Designing a minibinder for an LmrA/YxaF-like regulator domain

Target sequence: MSQGSFYFYFASKKELAKEVANYYSRIKISEISKAAEGRTWEDFIEKLMGDIIKRAKQKKSFGCPLAVLGMEIAFLEPDIADKYYESIKKVVGIFADVFKRSGIAEEKAVLIADHVLAIYEGYLLFYRISKNIDELEKLRRDLKAITASLPL

Starting binder sequence: ESYNLSDGFSEEEKEEYRREAEKLLKELEEILRRLQEDDSLSEEERRELRERFERLAKELLELMKRFGDVNEKFARLVFEYYKVV

Computed backbone of the complex, before any changes:
């Protein structure tokens, strides 16, 4: 390996990947936060899933890009994958805030929101694999119904 | 594979963005294909292609930031580029 050219090259492509990760997470978090703003859980899910389903029908959305990128690089660059994971977990906070506005205690709101994130990401992954819009329709239905089973 | 575009732009501006982004994506795709598949490339040619990929990728990222867009294909191209080395 010559004079550090390998290390310089490796650093520049890593920085490119980090820039993309940082931008995508900022935008995704902003879009989800905007969809949640001032809405009940059911209205929030209808807005969020409605937009995702609309773009999927237009062949412009193929699941959760943050989760997909994290899975692809997780064993090659764990610190970049950790960035994607941290960003996905910020979505838990957005979900929890909506539940807290509905009167659910903070500890329970965060626990429920964490499980909801797993369901959300799981169905988005299933959609990506199957390419079947029905996975997204099931996700919309199941997430909207979550408040029916929530204690006060 | 755009996620969303800013509402602060006219339809004409959004269409121009889509055309330019698609052009840059195609160039990135071709560079990556050459890096992956062309065994005849010299080390100098490979370095030049890598430099061009990174320059164009940064250009596209800045364009996307201006319009508030995300694009899954771009992200996958950057990840595949990362793996080529």
């Amino acid at each position: 390996m010559s004079q550090g050219s390998f290390y310089f090259y490796f650093a520049s492509k890593k920085e490119l990947a980090k820039e993309v990760a940082n931008y995508y997470s900022r935008i995704k978090i902003s879009e989800i936060s905007k969809a949640a703003e001032g809405r009940t859980w059911e209205d929030f899910i209808e807005k969020l899933m409605g937009d995702i389903i609309k773009r999927a029908k237009q062949k412009k959305s193929f699941g959760c890009p943050l989760a997909v990128l994290g899975m692809e690089i997780a064993f090659l660059e764990p610190d970049i994958a950790d960035k994607y994971y941290e960003s996905i977990k910020k979505v838990v906070g957005i979900f929890a805030d909506v539940f807290k506005r509905s009167g659910i205690a903070e500890e329970k709101a965060v626990l429920i929101a964490d499980h909801v994130l797993a369901i959300y990401e799981g169905y988005l992954l299933f959609y990506r694999i199957s390419k079947n819009i029905d996975e997204l329709e099931k996700l919309r239905r199941d997430l909207k119904a979550i408040t029916a089973s929530l204690p006060l | 594979e755009s996620y969303n575009l800013s509402d602060g732009f006219s339809e004409e501006e959004k269409e121009e963005y889509r055309r330019e982004a698609e052009k840059l994506l195609k160039e990135l795709e071709e560079i990556l294909r050459r890096l992956q598949e062309d065994d005849s490339l010299s080390e100098e040619e490979r370095r030049e292609l890598r430099e061009r990929f990174e320059r164009l990728a940064k250009e596209l990222l800045e364009l996307m930031k201006r319009f508030g867009d995300v694009n899954e294909k771009f992200a996958r191209l950057v990840f595949e580029y990362y793996k080529v080395v």

The target is an LmrA/YxaF-like C-terminal domain-containing transcriptional regulator from Methylomusa anaerophila. The 85-residue binder, mainly through its second and third helices, meets a largely helical site including the target's Leu16, Glu19, Val20, Tyr23, Tyr24, Leu69 and Arg128. All structures and outcomes here are computed predictions, untested by experiment.

Each trial swaps binder residues in the reference, the best design so far, which is initially the starting binder.

1. With glutamate 72 to lysine and lysine 83 to glutamate, is the binder predicted to bind more tightly than the reference? No; binding is far weaker. Binder Glu72 originally forms a salt bridge with target Arg128, while Lys83 grazes target Leu76. The variant has no reliable placement. Lysine may repel Arg128, though neither swap is tested alone.

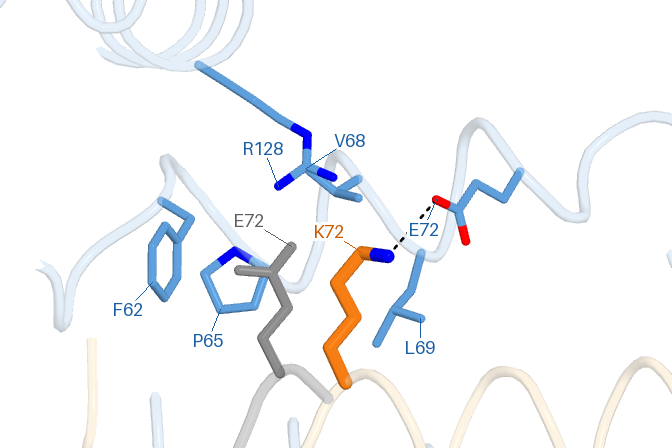
Glutamate 72 to lysine near target Pro65 and Arg128, with the old side chain gray, the new one orange and target residues blue. Only one of the repeated predictions is pictured each time, with dashes for its possible hydrogen bonds; a bond that most other predictions lack is treated as absent in the text.

2. Is it correct that leucine 61 to aspartate with glutamate 80 to alanine outperforms the reference in predicted binding? Incorrect; it underperforms badly. Binder Leu61 rests against target Glu19 and Tyr23, whereas aspartate loses that packing and brings negative charge beside Glu19. This probably outweighs any relief from removing binder Glu80 from near target Glu72.

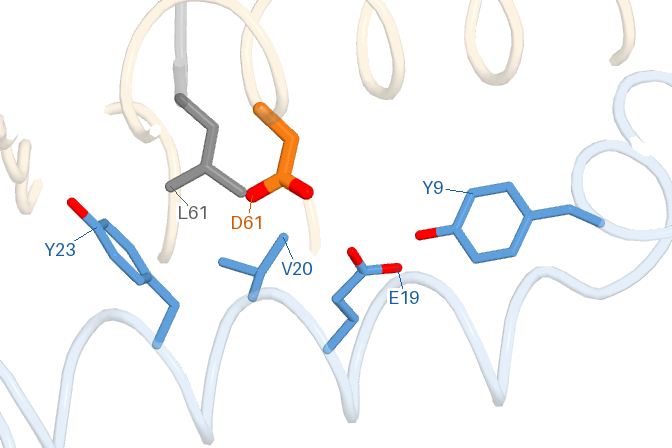
Leucine 61 to aspartate near target Glu19 and Tyr23.

3. Which direction does predicted binding move with tyrosine 3 to alanine and methionine 64 to isoleucine? Nowhere; it stays about flat, so the reference stands. The binder's loop loses Tyr3's contact with target Glu31, and Ile64 trades a backbone hydrogen bond to target Tyr23 for packing against it. Both positions may be tolerant, or the effects may cancel.

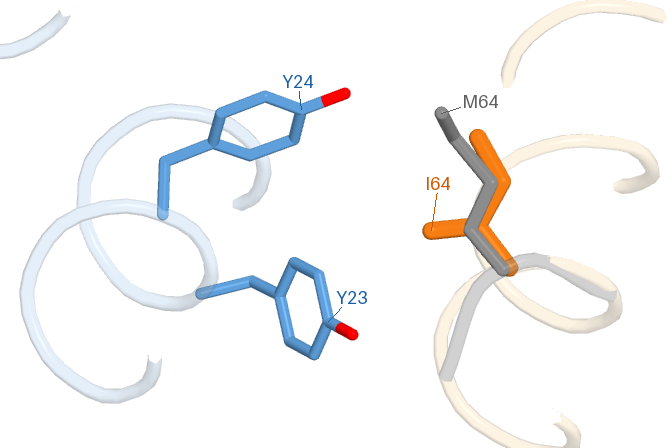
Methionine 64 to isoleucine near target Tyr23 and Tyr24.

4. Do phenylalanine 53 to asparagine, lysine 58 to alanine and aspartate 69 to phenylalanine strengthen predicted binding? No, it gets weaker. A light touch on target Leu16 disappears at binder position 53 and appears at 58, while Phe69 keeps the backbone hydrogen bond to target Tyr23. Binder Asn71 loses its bond to target Tyr24, but these small shifts offer no clear explanation.

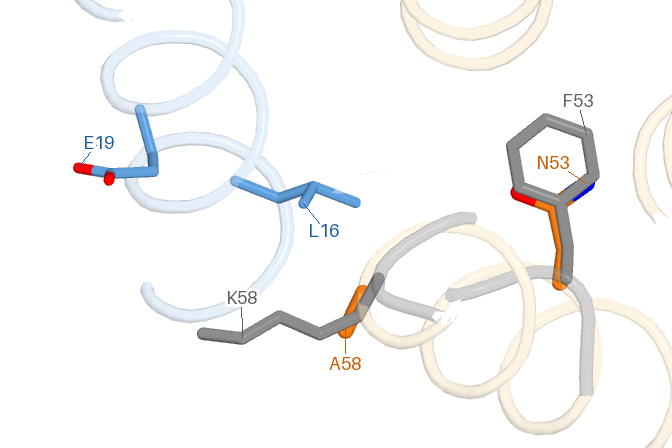
Lysine 58 to alanine and phenylalanine 53 to asparagine near target Leu16 and Glu19.

5. With lysine 65 to phenylalanine and phenylalanine 79 to glutamate, is the binder expected to bind less or more avidly? Much less avidly. In the reference, binder Lys65 lies against target Tyr23, and Phe79 covers target Leu69 and Ile73. The variant cannot be positioned with confidence. A charge on that hydrophobic patch is a plausible cause.

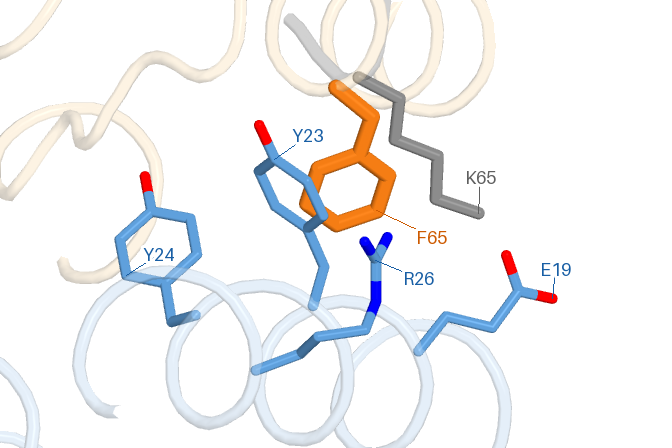
Lysine 65 to phenylalanine, overlaid on the reference's pose, near target Glu19 and Tyr23.

6. Would a variant with tyrosine 3 to leucine, leucine 61 to glutamate and tyrosine 81 to histidine bind less well in the model? Yes, far less well. Binder Leu3 gives up target Glu31 and only brushes Arg55, while His81 keeps the contact with target Lys13. Binder Glu61, like aspartate earlier, replaces packing with a like charge beside target Glu19, making it the likeliest culprit.

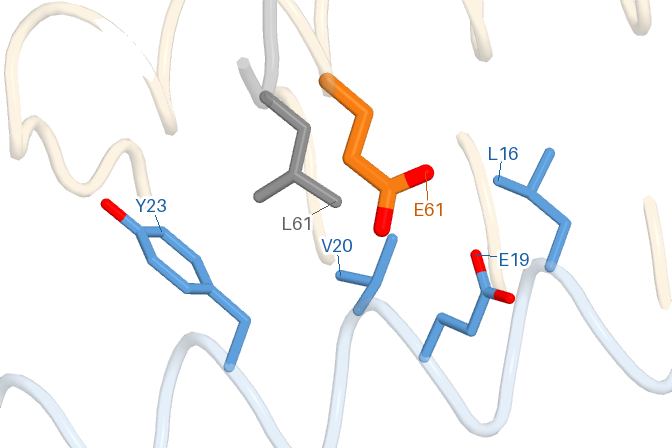
Leucine 61 to glutamate near target Glu19, Val20 and Tyr23.

7. Do lysine 65 to phenylalanine, glutamate 72 to tryptophan and phenylalanine 74 to glutamine give tighter predicted binding? No; it is far weaker. The swaps replace the binder's partners for target Tyr23, Arg128 and the Val20–Tyr24 surface, respectively. No dependable binding arrangement emerges, so the blame cannot be divided.

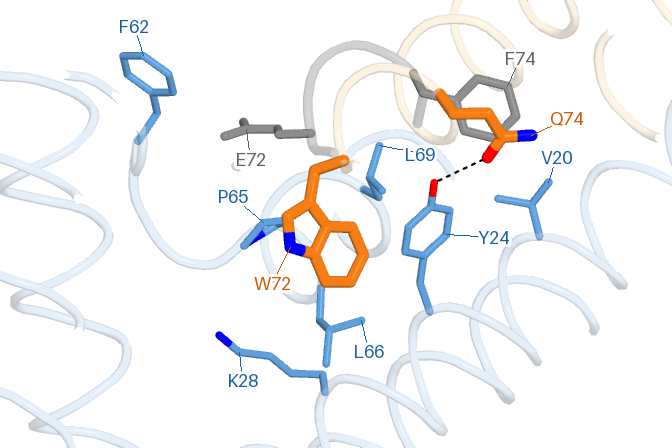
Glutamate 72 to tryptophan and phenylalanine 74 to glutamine near target Val20, Tyr24 and Pro65.

8. Is it correct that phenylalanine 74 to arginine with lysine 83 to aspartate is predicted to outperform the reference? Incorrect; it falls far short. The variant's placement is again uncertain. Arginine probably suits target Val20 and Tyr24 poorly compared with a hydrophobic ring, although an acid at binder position 83, near target Leu76, also features in trial 1.

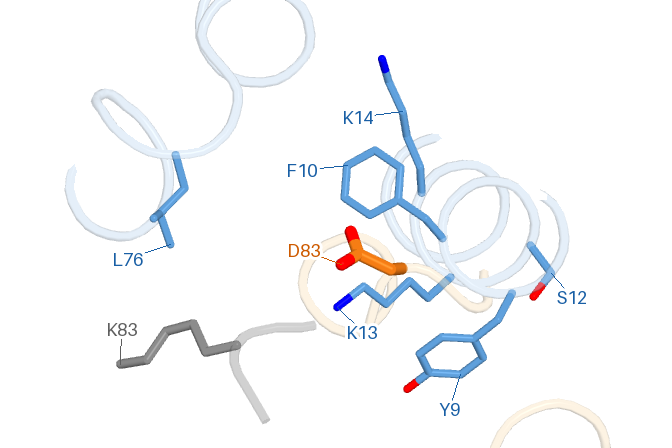
Lysine 83 to aspartate, overlaid on the reference's pose, near target Lys13 and Leu76.

9. Which way does computed binding move with serine 2 to phenylalanine and aspartate 69 to glycine? Upward, and this variant becomes the reference. Binder Phe2 makes no lasting contact, whereas serine skims target Arg55. Binder Gly69 preserves the backbone hydrogen bond to target Tyr23, and Met64 now also leans on that ring. Glycine may let the loop settle better, but the contacts leave the gain largely unexplained.

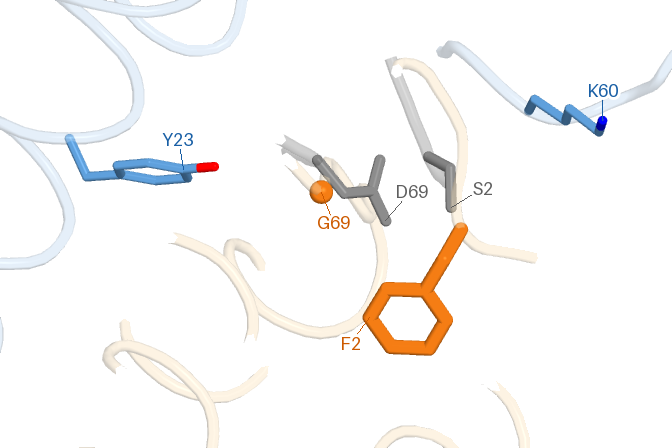
Aspartate 69 to glycine and serine 2 to phenylalanine, with target Tyr23 and Lys60.

10. Do lysine 58 to arginine, arginine 76 to lysine and phenylalanine 79 to leucine strengthen predicted binding? Yes, and all three enter the reference. Where lysine only grazes target Leu16, binder Arg58 lies against it and forms a salt bridge with target Glu19. Binder Leu79 keeps target Leu69 and Ile73 and adds Glu72, while Lys76, unlike its predecessor, lightly touches target Leu69 and Glu72. Charge pairing and closer fit may both contribute.

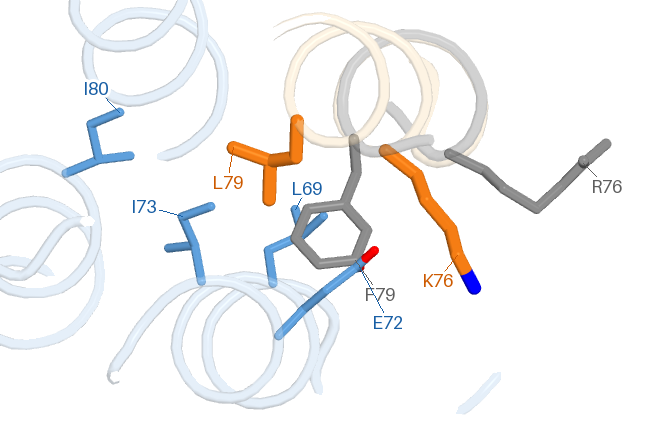
Phenylalanine 79 to leucine and arginine 76 to lysine near target Leu69, Glu72 and Ile73.

11. Is predicted binding less or more avid with arginine 50 to tyrosine, glutamate 54 to aspartate and phenylalanine 74 to lysine? Far less avid. Binder Tyr50 keeps target Tyr9 and adds Met1; the shorter Asp54 still hydrogen-bonds to target Ser12 but no longer nestles against it. Binder Lys74 retains contact with target Val20, yet charge beside this hydrophobic residue is probably costly.

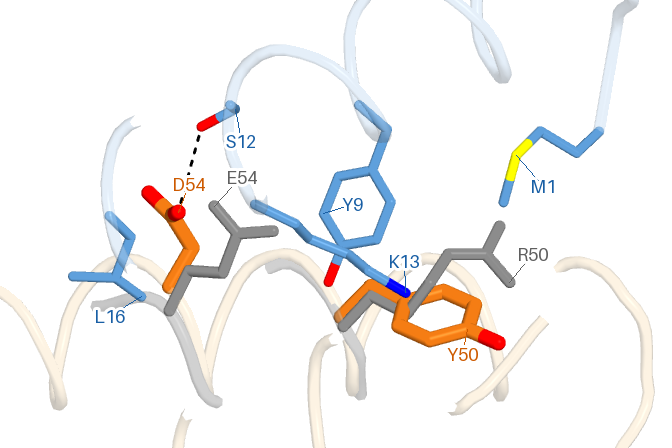
Glutamate 54 to aspartate and arginine 50 to tyrosine near target Met1, Tyr9 and Ser12.

12. Would asparagine 71 to serine, lysine 76 to arginine and tyrosine 82 to alanine leave the modelled binder binding less well? No, about as well, and the reference stays. Binder Ser71 grazes target Tyr24 as asparagine does. Binder Ala82 sheds tyrosine's contacts with target Lys14, Leu76, Glu77 and Ile80 but keeps the backbone hydrogen bond to Lys13. Binder Arg76 pairs with target Glu72 and approaches the like-charged Arg128, which loses its bridge to binder Glu72. Gains may offset losses.

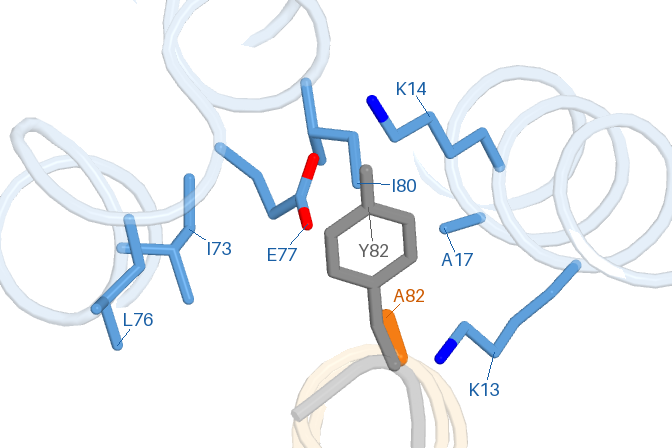
Tyrosine 82 to alanine near target Lys13, Glu77 and Ile80.

13. With arginine 50 to tyrosine, lysine 76 to tyrosine and tyrosine 82 to glutamine, is predicted binding tighter? No; it is weaker. Binder Tyr50 again adds target Met1, and Gln82 leaves target Glu77 and Ile80 for Lys13 and Ala17. Binder Tyr76 reaches target Phe62, Pro65, Val68 and Arg128, but the Arg128 salt bridge and binder Leu79's contact with target Ile73 vanish. The bulky ring may displace its neighbors.

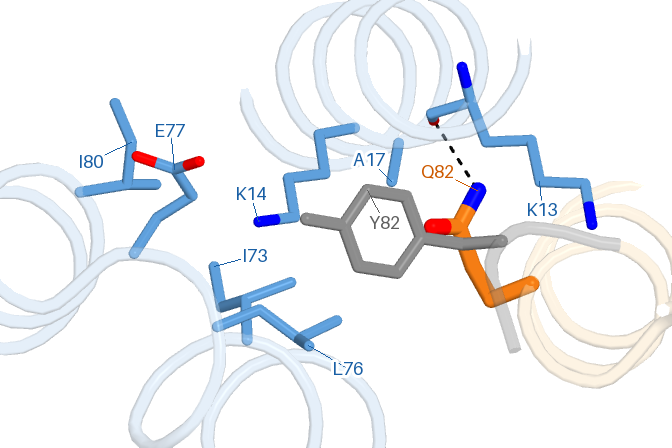
Tyrosine 82 to glutamine near target Lys13, Ala17 and Ile80.

14. Is it correct that arginine 50 to glutamate with leucine 79 to phenylalanine beats the reference in predicted binding? Incorrect; it underperforms. Binder Glu50 gains a hydrogen bond to target Tyr9 and a salt bridge with Lys13. However, binder Phe79 lacks leucine's contact with target Glu72, and binder Ala75 loses target Leu69. This partial reversal of trial 10 suggests, without proving, that leucine fits better.

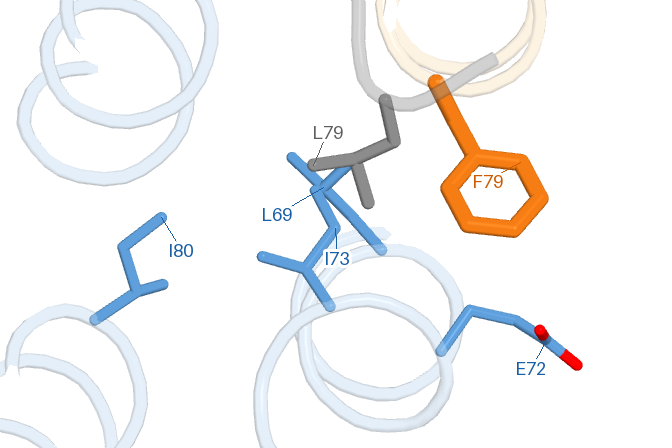
Leucine 79 to phenylalanine near target Leu69, Glu72 and Ile73.

15. Where does predicted binding go with glutamate 72 to valine and phenylalanine 74 to isoleucine? Downward. Binder Val72 touches target Tyr24, giving up Pro65 and the Arg128 salt bridge, while Ile74 keeps the contact with target Val20. Losing either the charge pair or the broad ring could be responsible.

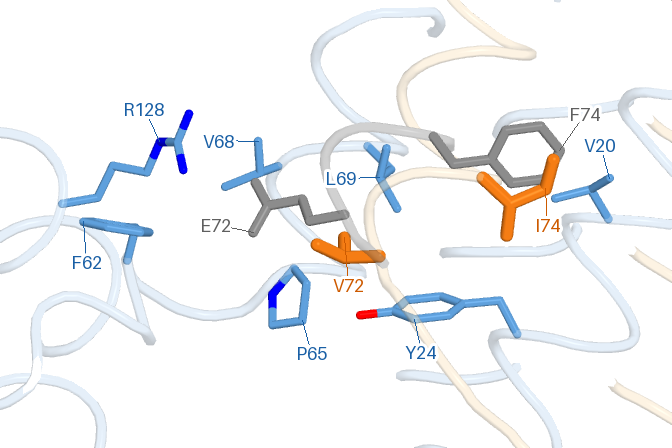
Glutamate 72 to valine and phenylalanine 74 to isoleucine near target Val20, Tyr24 and Arg128.

16. Do glycine 68 to lysine and tyrosine 82 to valine strengthen predicted binding? Yes, and both are kept. Binder Lys68 only brushes target Tyr23, as glycine does. Binder Val82 drops several of tyrosine's contacts but retains target Glu77, Ile80 and the backbone bond to Lys13. Elsewhere, binder Leu5 gains target Ile27 and Glu31, and Val84 gains a backbone hydrogen bond to target Tyr9. The compact valine may help the binder's end settle, though neither swap is isolated.

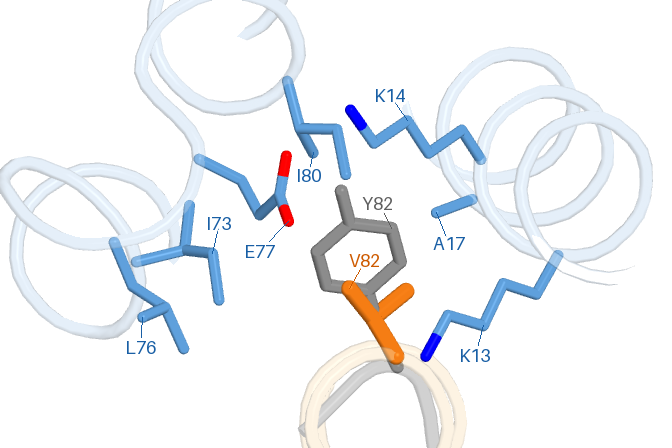
Tyrosine 82 to valine near target Lys13, Glu77 and Ile80.

The best design carries the swaps from trials 9, 10 and 16 and is predicted to bind far better than the start, with a confidently modelled interface.

Final binder sequence: EFYNLSDGFSEEEKEEYRREAEKLLKELEEILRRLQEDDSLSEEERRELRERFERLARELLELMKRFKGVNEKFAKLVLEYVKVV

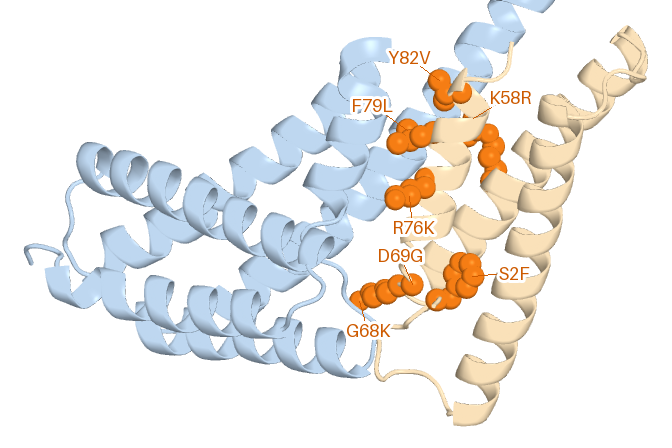
The final complex, with the target pale blue, the binder pale orange and side chains differing from the start as orange spheres.

Because every trial combines swaps, preferences at single positions remain inferences. The predictions favor a hydrophobic center on the binder: Leu61 against target Tyr23, Phe74 against Val20, Val78 against Leu16, Ala17 and Val20, and Leu79 against Leu69 and Ile73. Around it they favor complementary charges, with binder Arg58 facing target Glu19 and binder Glu72 facing target Arg128, although one variant loses the latter bridge without a net cost. Binder positions 69 and 82 hydrogen-bond through the backbone, and the best design has compact glycine and valine there.

The predictions argue against acids at binder position 61, polar or charged side chains at 74 and glutamate at 79. Acids at 83, phenylalanine at 65 and replacements for Arg50 also appear only in variants predicted to bind less well. Extra contacts are no reason in themselves to keep a swap, especially when established packing is lost.